Researcher: Which surface of the target does this minibinder cover? The target is the ribosome maturation factor RimM from Syntrophobacteraceae, possibly one domain of it.

Target sequence: MDERVWVPVGKVTRAHGVRGDVKILPYGDTLAGFQAGGKMHVRVAGFHALRTLTLTRIRPHGRFLLAGFEELPNPEAAAAIVGGEIVLSEDHLPPTDEGEYYTYQLIGLSVETTAGIPVGTLRAVFDAGSHDIYVVAGRHGKEVLIPAVEDVVTEVDLGRRRMVIDPPEGLIDDL

Starting binder: RDLKYHKYPLAYIILFANKNGIPPTDDLLEGLRRIGEKAASYNPDDPEDREDLRKATEEFVERLKR

Structure prediction before any mutation:
Amino acid sequence: MDERVWVPVGKVTRAHGVRGDVKILPYGDTLAGFQAGGKMHVRVAGFHALRTLTLTRIRPHGRFLLAGFEELPNPEAAAAIVGGEIVLSEDHLPPTDEGEYYTYQLIGLSVETTAGIPVGTLRAVFDAGSHDIYVVAGRHGKEVLIPAVEDVVTEVDLGRRRMVIDPPEGLIDDL
Amino acid sequence: RDLKYHKYPLAYIILFANKNGIPPTDDLLEGLRRIGEKAASYNPDDPEDREDLRKATEEFVERLKR
């Protein structure tokens, strides 16, 4: 029984070469620490289970990684995982800097103000370029947008599943 | 009229949407991303960049009113 949370960290974009290598587009820096001998888990479109592959070669290739696997000895075998995503168990995610969180950690948090006034449940994280925006589902189907900035989000307590905000006057009316 | 809301690049749009109960529709989110990407690429100490961002923000909010 595997109850682990699996987080996508890169995409297999194409087969490369004749030895079964693939190009992987990393979704950030999480794949930078992988070396030959390590295991990668791939979620392939249309499959219900993860494939676990043994890394034999890995190197940078521009903004991509080129990776070869023991289980994929030729381009036909490599093609089977194209379009899939590399996933990590949440236990193996790199630590974030203080004050940084992965989206899956934030979904479902109870949101309240510094005065203890409930706002709602964090439902989505939207990347708006300059900063993230949290979408908080309040009472009666109302959704509240919260800028994910240090002056507004004052505390995130993942153990208690709680977020505390100090919204500027007028940002959240009628709560 | 309340200068506190100028601290955050998207503050005016967020305030407007919250105050008027505008849900996070595709149109709202796309506009937030477009303005936010402008803000991320601009120099906040440059008055011309600040004015361009202000104008783009006001134009988007005016479209939301219609």

Modeller: It covers a largely hydrophobic patch, including the target's strand residues Phe126, Ile133, Leu145 and Pro147, and neighbouring loops bearing His131, Asp151, Pro168 and Leu171. All structures and binding changes here come from a computational model judging predicted interfaces, not from measurement.

Researcher: Every edit is to the binder. What happens with tyrosine 5 to phenylalanine plus proline 9 to leucine?

Modeller: Computed binding drops sharply. Tyr5, in the opening loop, rests on the target's Pro168, while Pro9 in helix 1 grazes its Ser130 and His131. The variant cannot be placed reliably, so contacts offer no explanation.

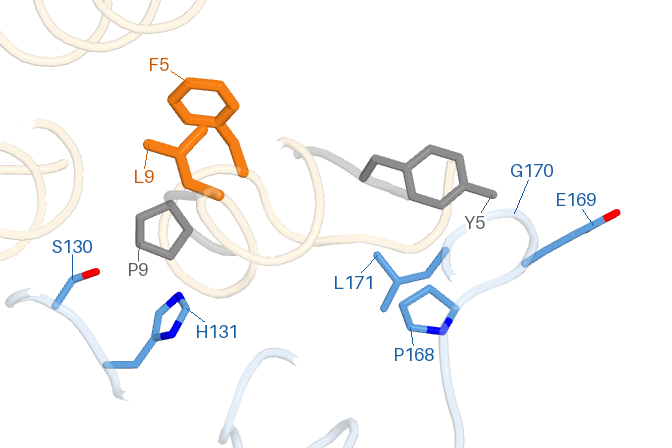
Tyrosine 5 to phenylalanine and proline 9 to leucine near target His131 and Pro168, with old side chains gray, new ones orange and target residues blue. Only one of the repeated predictions is pictured each time, with dashes for its possible hydrogen bonds; the text follows the consensus of the predictions, so the two can differ.

Researcher: And proline 9 to alanine with glutamate 37 to isoleucine, in helix 2?

Modeller: This scores far below the parent sequence. Glu37 only brushes the target's Ala128 and Gly129, and the new pose is again uncertain. Both designs remove Pro9, which may shape the start of helix 1, but neither isolates it.

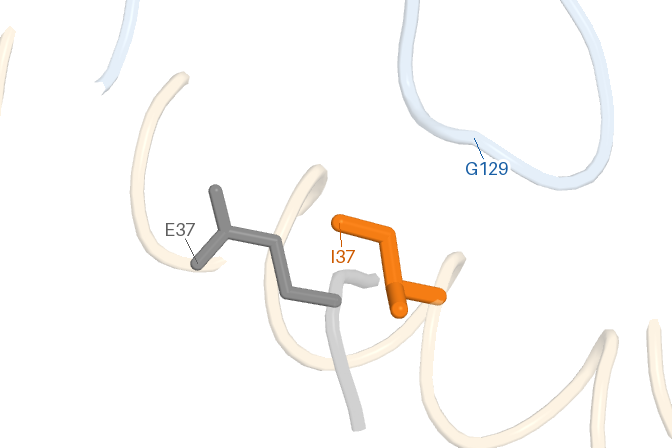
Glutamate 37 to isoleucine beside target Gly129.

Researcher: What about asparagine 18 to glutamine, in helix 1?

Modeller: It underperforms in silico. Asn18 hydrogen-bonds to the backbone of the target's Leu145 and Leu171. The longer Gln18 keeps only the Leu145 bond, suggesting a poorer fit in this setting.

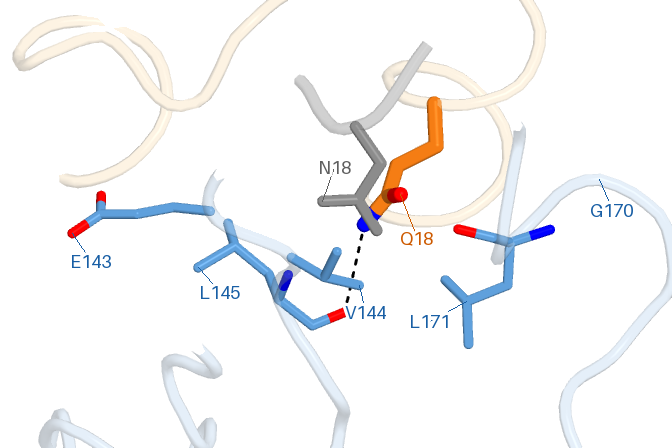
Asparagine 18 to glutamine near target Leu145 and Leu171.

Researcher: Alanine 11 to leucine, on the same helix?

Modeller: Computed binding goes up, and this becomes the parent sequence. Ala11 has no lasting contact, whereas Leu11 reaches the target's Pro168. Covering that nonpolar ring probably outweighs some packing lost by binder Tyr8 and Ile14.

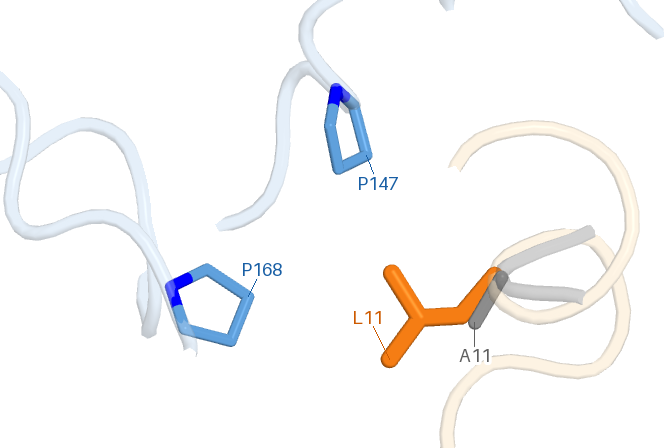
Alanine 11 to leucine beside target Pro147 and Pro168.

Researcher: Leucine 3 to phenylalanine with arginine 50 to valine?

Modeller: The design scores level with the parent sequence, which stays. Phe3, in the opening loop, gains contact with the target's Pro168, while position 50 in helix 3 remains off the interface. An added contact need not help.

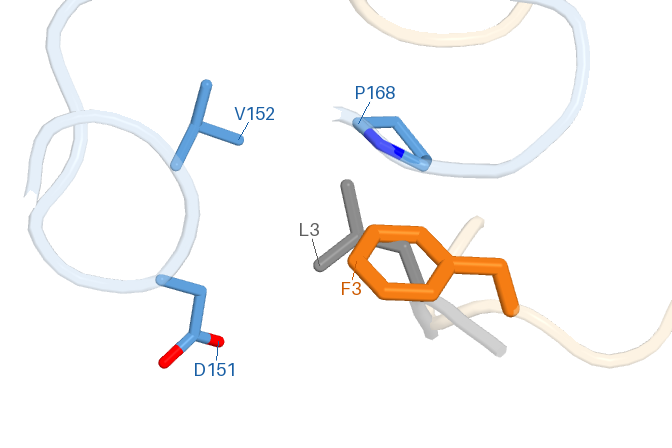
Leucine 3 to phenylalanine near target Asp151 and Pro168.

Researcher: Further along that loop, lysine 7 to asparagine and tyrosine 8 to histidine?

Modeller: The pair underperforms in silico. Lys7 forms a salt bridge with the target's Asp151, and Tyr8 hydrogen-bonds to that aspartate while lying against it and Val149. Neither shorter replacement holds a contact, which likely explains the decline.

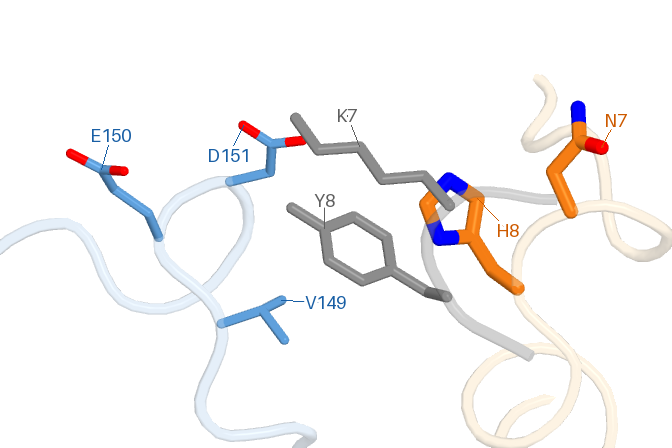
Lysine 7 to asparagine and tyrosine 8 to histidine near target Val149 and Asp151.

Researcher: How does leucine 3 to methionine fare?

Modeller: Computed binding is essentially unchanged, so the edit is left behind. Leu3 has no stable partner, and Met3 merely skims the target's Asp151.

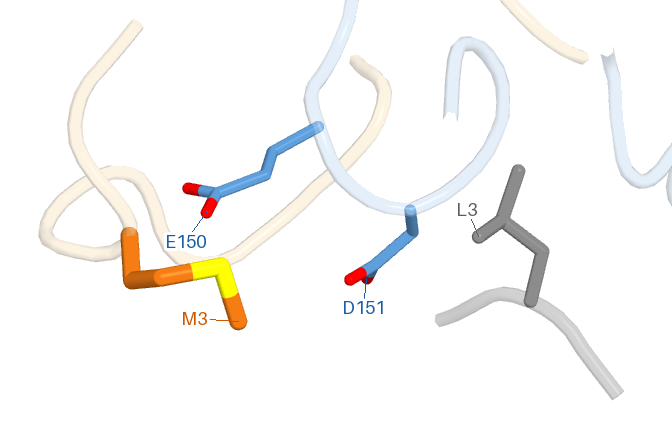
Leucine 3 to methionine near target Glu150 and Asp151.

Researcher: Proline 24 to alanine, in the loop before helix 2, with leucine 28 to tryptophan, within that helix?

Modeller: That scores far below the parent sequence. Position 24 trades packing against the target's Glu143 for a backbone hydrogen bond, and Trp28 presses on its Leu145, which Leu28 hardly reaches. These contacts don't explain the loss; a looser loop or crowding by tryptophan might.

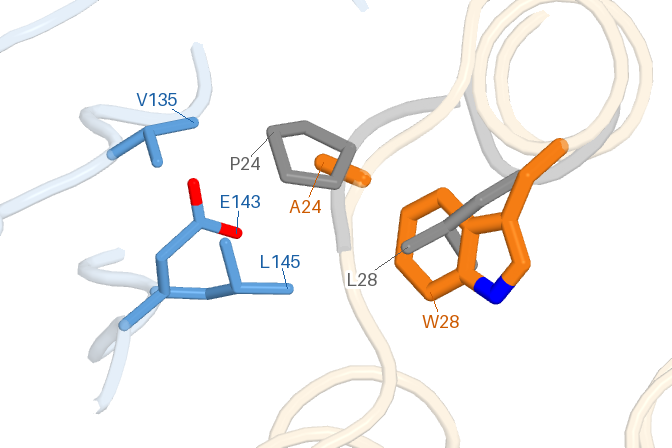
Proline 24 to alanine and leucine 28 to tryptophan near target Glu143 and Leu145.

Researcher: Asparagine 18 to glutamine together with leucine 29 to phenylalanine?

Modeller: This outperforms the parent sequence in silico, and both edits carry forward. In helix 2, Leu29 meets only the target's Phe126, but Phe29 also reaches Arg63, Val135 and Leu145. Gln18 now keeps both backbone bonds, although the Asp151 salt bridge and hydrogen bond disappear. The broad ring plausibly fills a hydrophobic hollow, but this design cannot separate the edits.

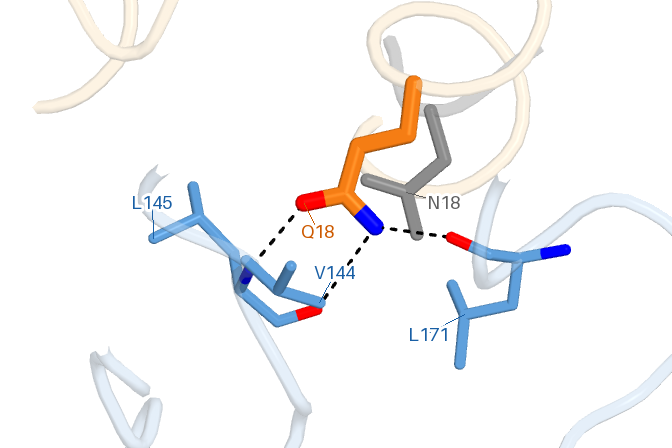
Asparagine 18 to glutamine beside target Val144, Leu145 and Leu171.

Researcher: Then phenylalanine 29 to leucine with arginine 33 to alanine, a turn along the helix?

Modeller: Computed binding falls steeply. Leu29 loses the target's Arg63 and Val135, and Ala33 cannot make arginine's hydrogen bond to the target's Gly62 backbone. Binder Gln18 also loses its Leu171 bond. Either edit could be responsible.

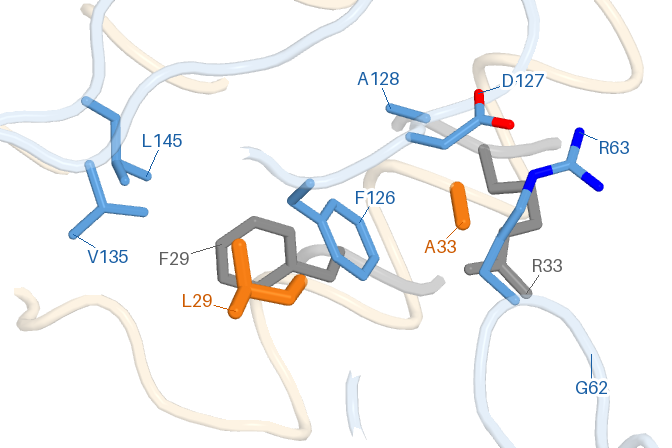
Phenylalanine 29 to leucine and arginine 33 to alanine near target Gly62, Arg63 and Phe126.

Researcher: Leucine 10 to tyrosine, in helix 1?

Modeller: It underperforms badly in silico. Like Leu10, Tyr10 touches the target's Ile133, and it adds hydrogen bonds to the loop at Ala128, Ser130 and His131. However, binder Leu11 loses target Val152 and Gln18 loses its Leu145 bond, so the bulky ring may displace the helix.

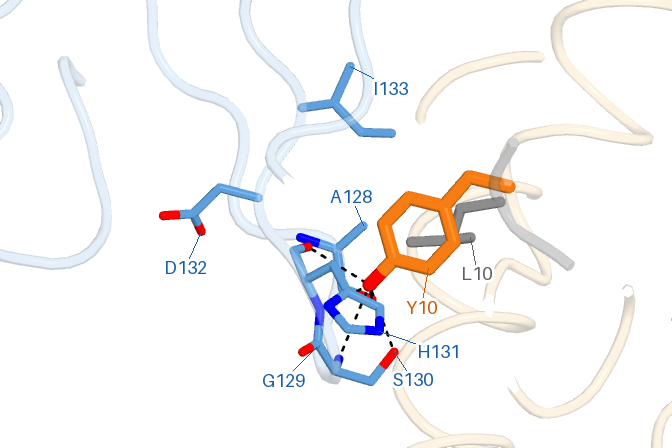
Leucine 10 to tyrosine near target Ala128, Ser130, His131 and Ile133.

Researcher: Glutamine 18 to tyrosine plus glutamate 37 to lysine?

Modeller: The result scores far below the parent sequence. Tyr18 gives up both bonds to the target's backbone and makes only glancing contact. Position 37 stays marginal with either charge, so suspicion falls on the lost amide.

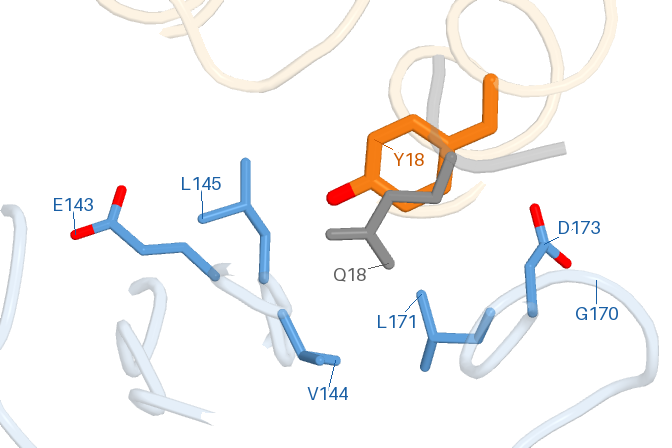
Glutamine 18 to tyrosine near target Leu145 and Leu171.

Researcher: Tyrosine 8 to glutamine with leucine 11 to phenylalanine?

Modeller: Computed binding goes down a long way. Tyr8 spans the target's His131, Val149 and Asp151, whereas Gln8 scarcely meets His131. Phe11 retains target Pro147 but loses Val152 and Pro168. Both positions lose packing, and their shares of the decline are unknown.

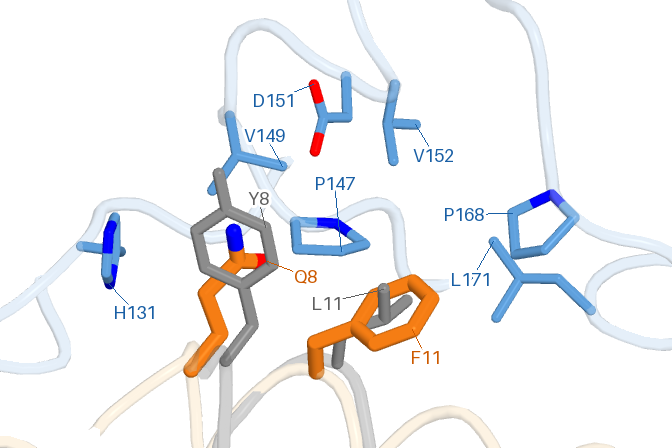
Tyrosine 8 to glutamine and leucine 11 to phenylalanine near target His131, Pro147 and Pro168.

Researcher: Lysine 19 to tyrosine in helix 1, and leucine 32 to phenylalanine in helix 2?

Modeller: Together they underperform in silico. Tyr19 loses lysine's contact with the target's Gly170. Phe32 settles against target Phe126, Ile133 and Leu145, more closely than Leu32, but binder Gln18 loses its hold on Leu145. Gains at one spot may come at another's expense.

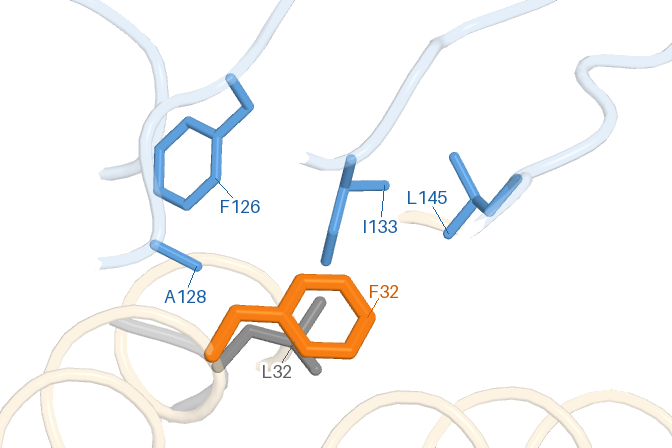
Leucine 32 to phenylalanine near target Phe126, Ile133 and Leu145.

Researcher: What does phenylalanine 29 to alanine do?

Modeller: Computed binding plunges. Of the ring's partners on the target, Ala29 keeps only Phe126, and binder Gln18 again loses Leu145. This single edit supports a need for hydrophobic bulk at position 29.

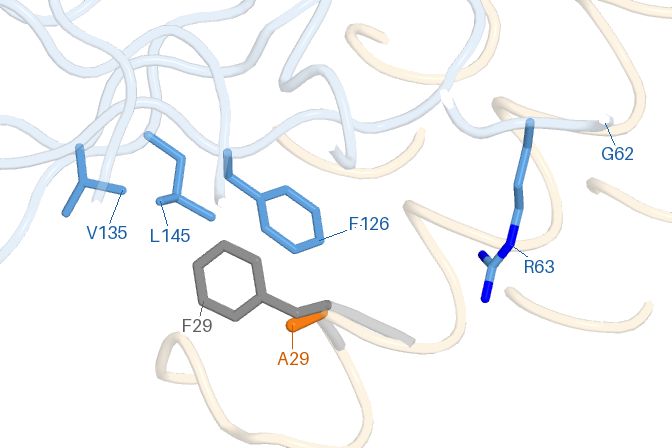
Phenylalanine 29 to alanine near target Arg63, Phe126, Val135 and Leu145.

Researcher: And glutamine 18 to tyrosine alone?

Modeller: It scores far below the parent sequence, even without the edit at 37. Tyr18 bonds to the target's Leu145 backbone but only leans on Leu171. A rigid ring apparently cannot bridge them as an amide can.

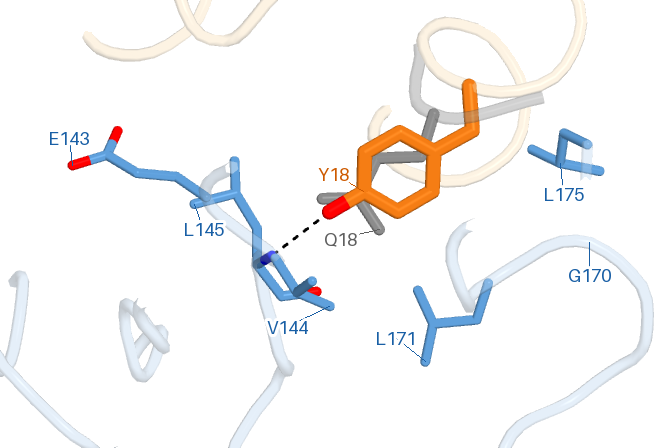
Glutamine 18 to tyrosine beside target Val144, Leu145 and Leu171.

Researcher: Leucine 10 to valine?

Modeller: Computed binding holds steady, and the parent sequence stays. Val10 still contacts the target's Ile133, suggesting that a smaller aliphatic side chain suffices.

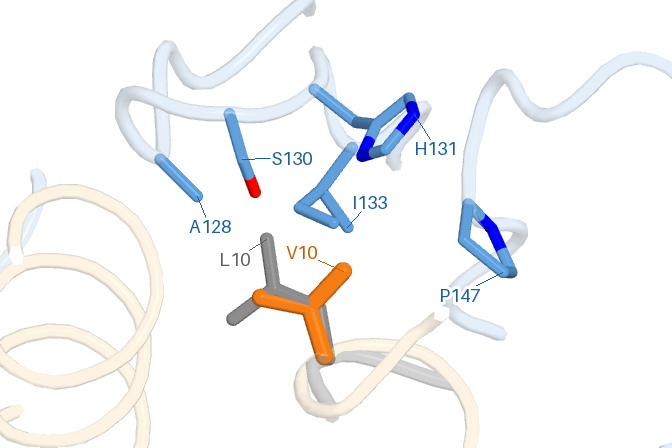
Leucine 10 to valine near target His131 and Ile133.

Researcher: Arginine 1 to lysine, at the binder's tip?

Modeller: It scores about the same and is not kept. Neither positively charged side chain has a lasting target contact.

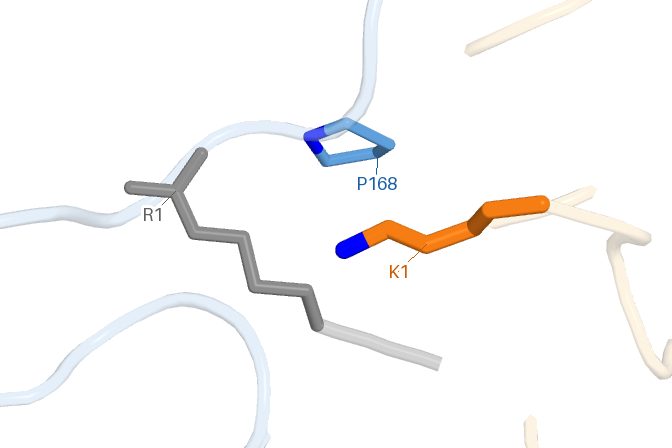
Arginine 1 to lysine, with target Pro168.

Researcher: Which design is best overall?

Modeller: The one combining alanine 11 to leucine, asparagine 18 to glutamine and leucine 29 to phenylalanine. It scores far above the start, with a confidently predicted interface.

Final sequence: RDLKYHKYPLLYIILFAQKNGIPPTDDLFEGLRRIGEKAASYNPDDPEDREDLRKATEEFVERLKR

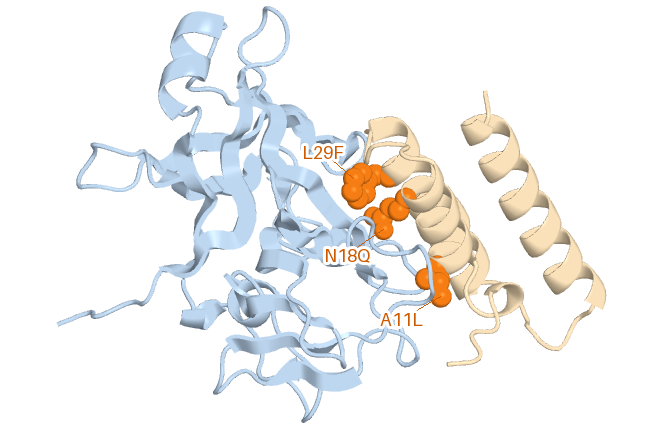
The final complex, with the target pale blue, the binder pale orange and the changed side chains as orange spheres.

Researcher: So what does this target want from a binder?

Modeller: The predictions favor leucine at binder position 11, against the target's Pro147, Val152 and Pro168, and phenylalanine at 29, across its Arg63, Phe126, Val135 and Leu145. Position 18 suits an amide bridging the target's Leu145 and Leu171 backbones, with glutamine favored only in the design carrying Leu11 and Phe29. Position 10 takes a modest aliphatic side chain.

They also favor keeping binder Tyr8, Pro9, Pro24 and Arg33, though that evidence comes from paired edits. Avoid tyrosine at 10 or 18 and a small residue at 29. Extra contacts appear to offer little when they disturb those already holding the interface.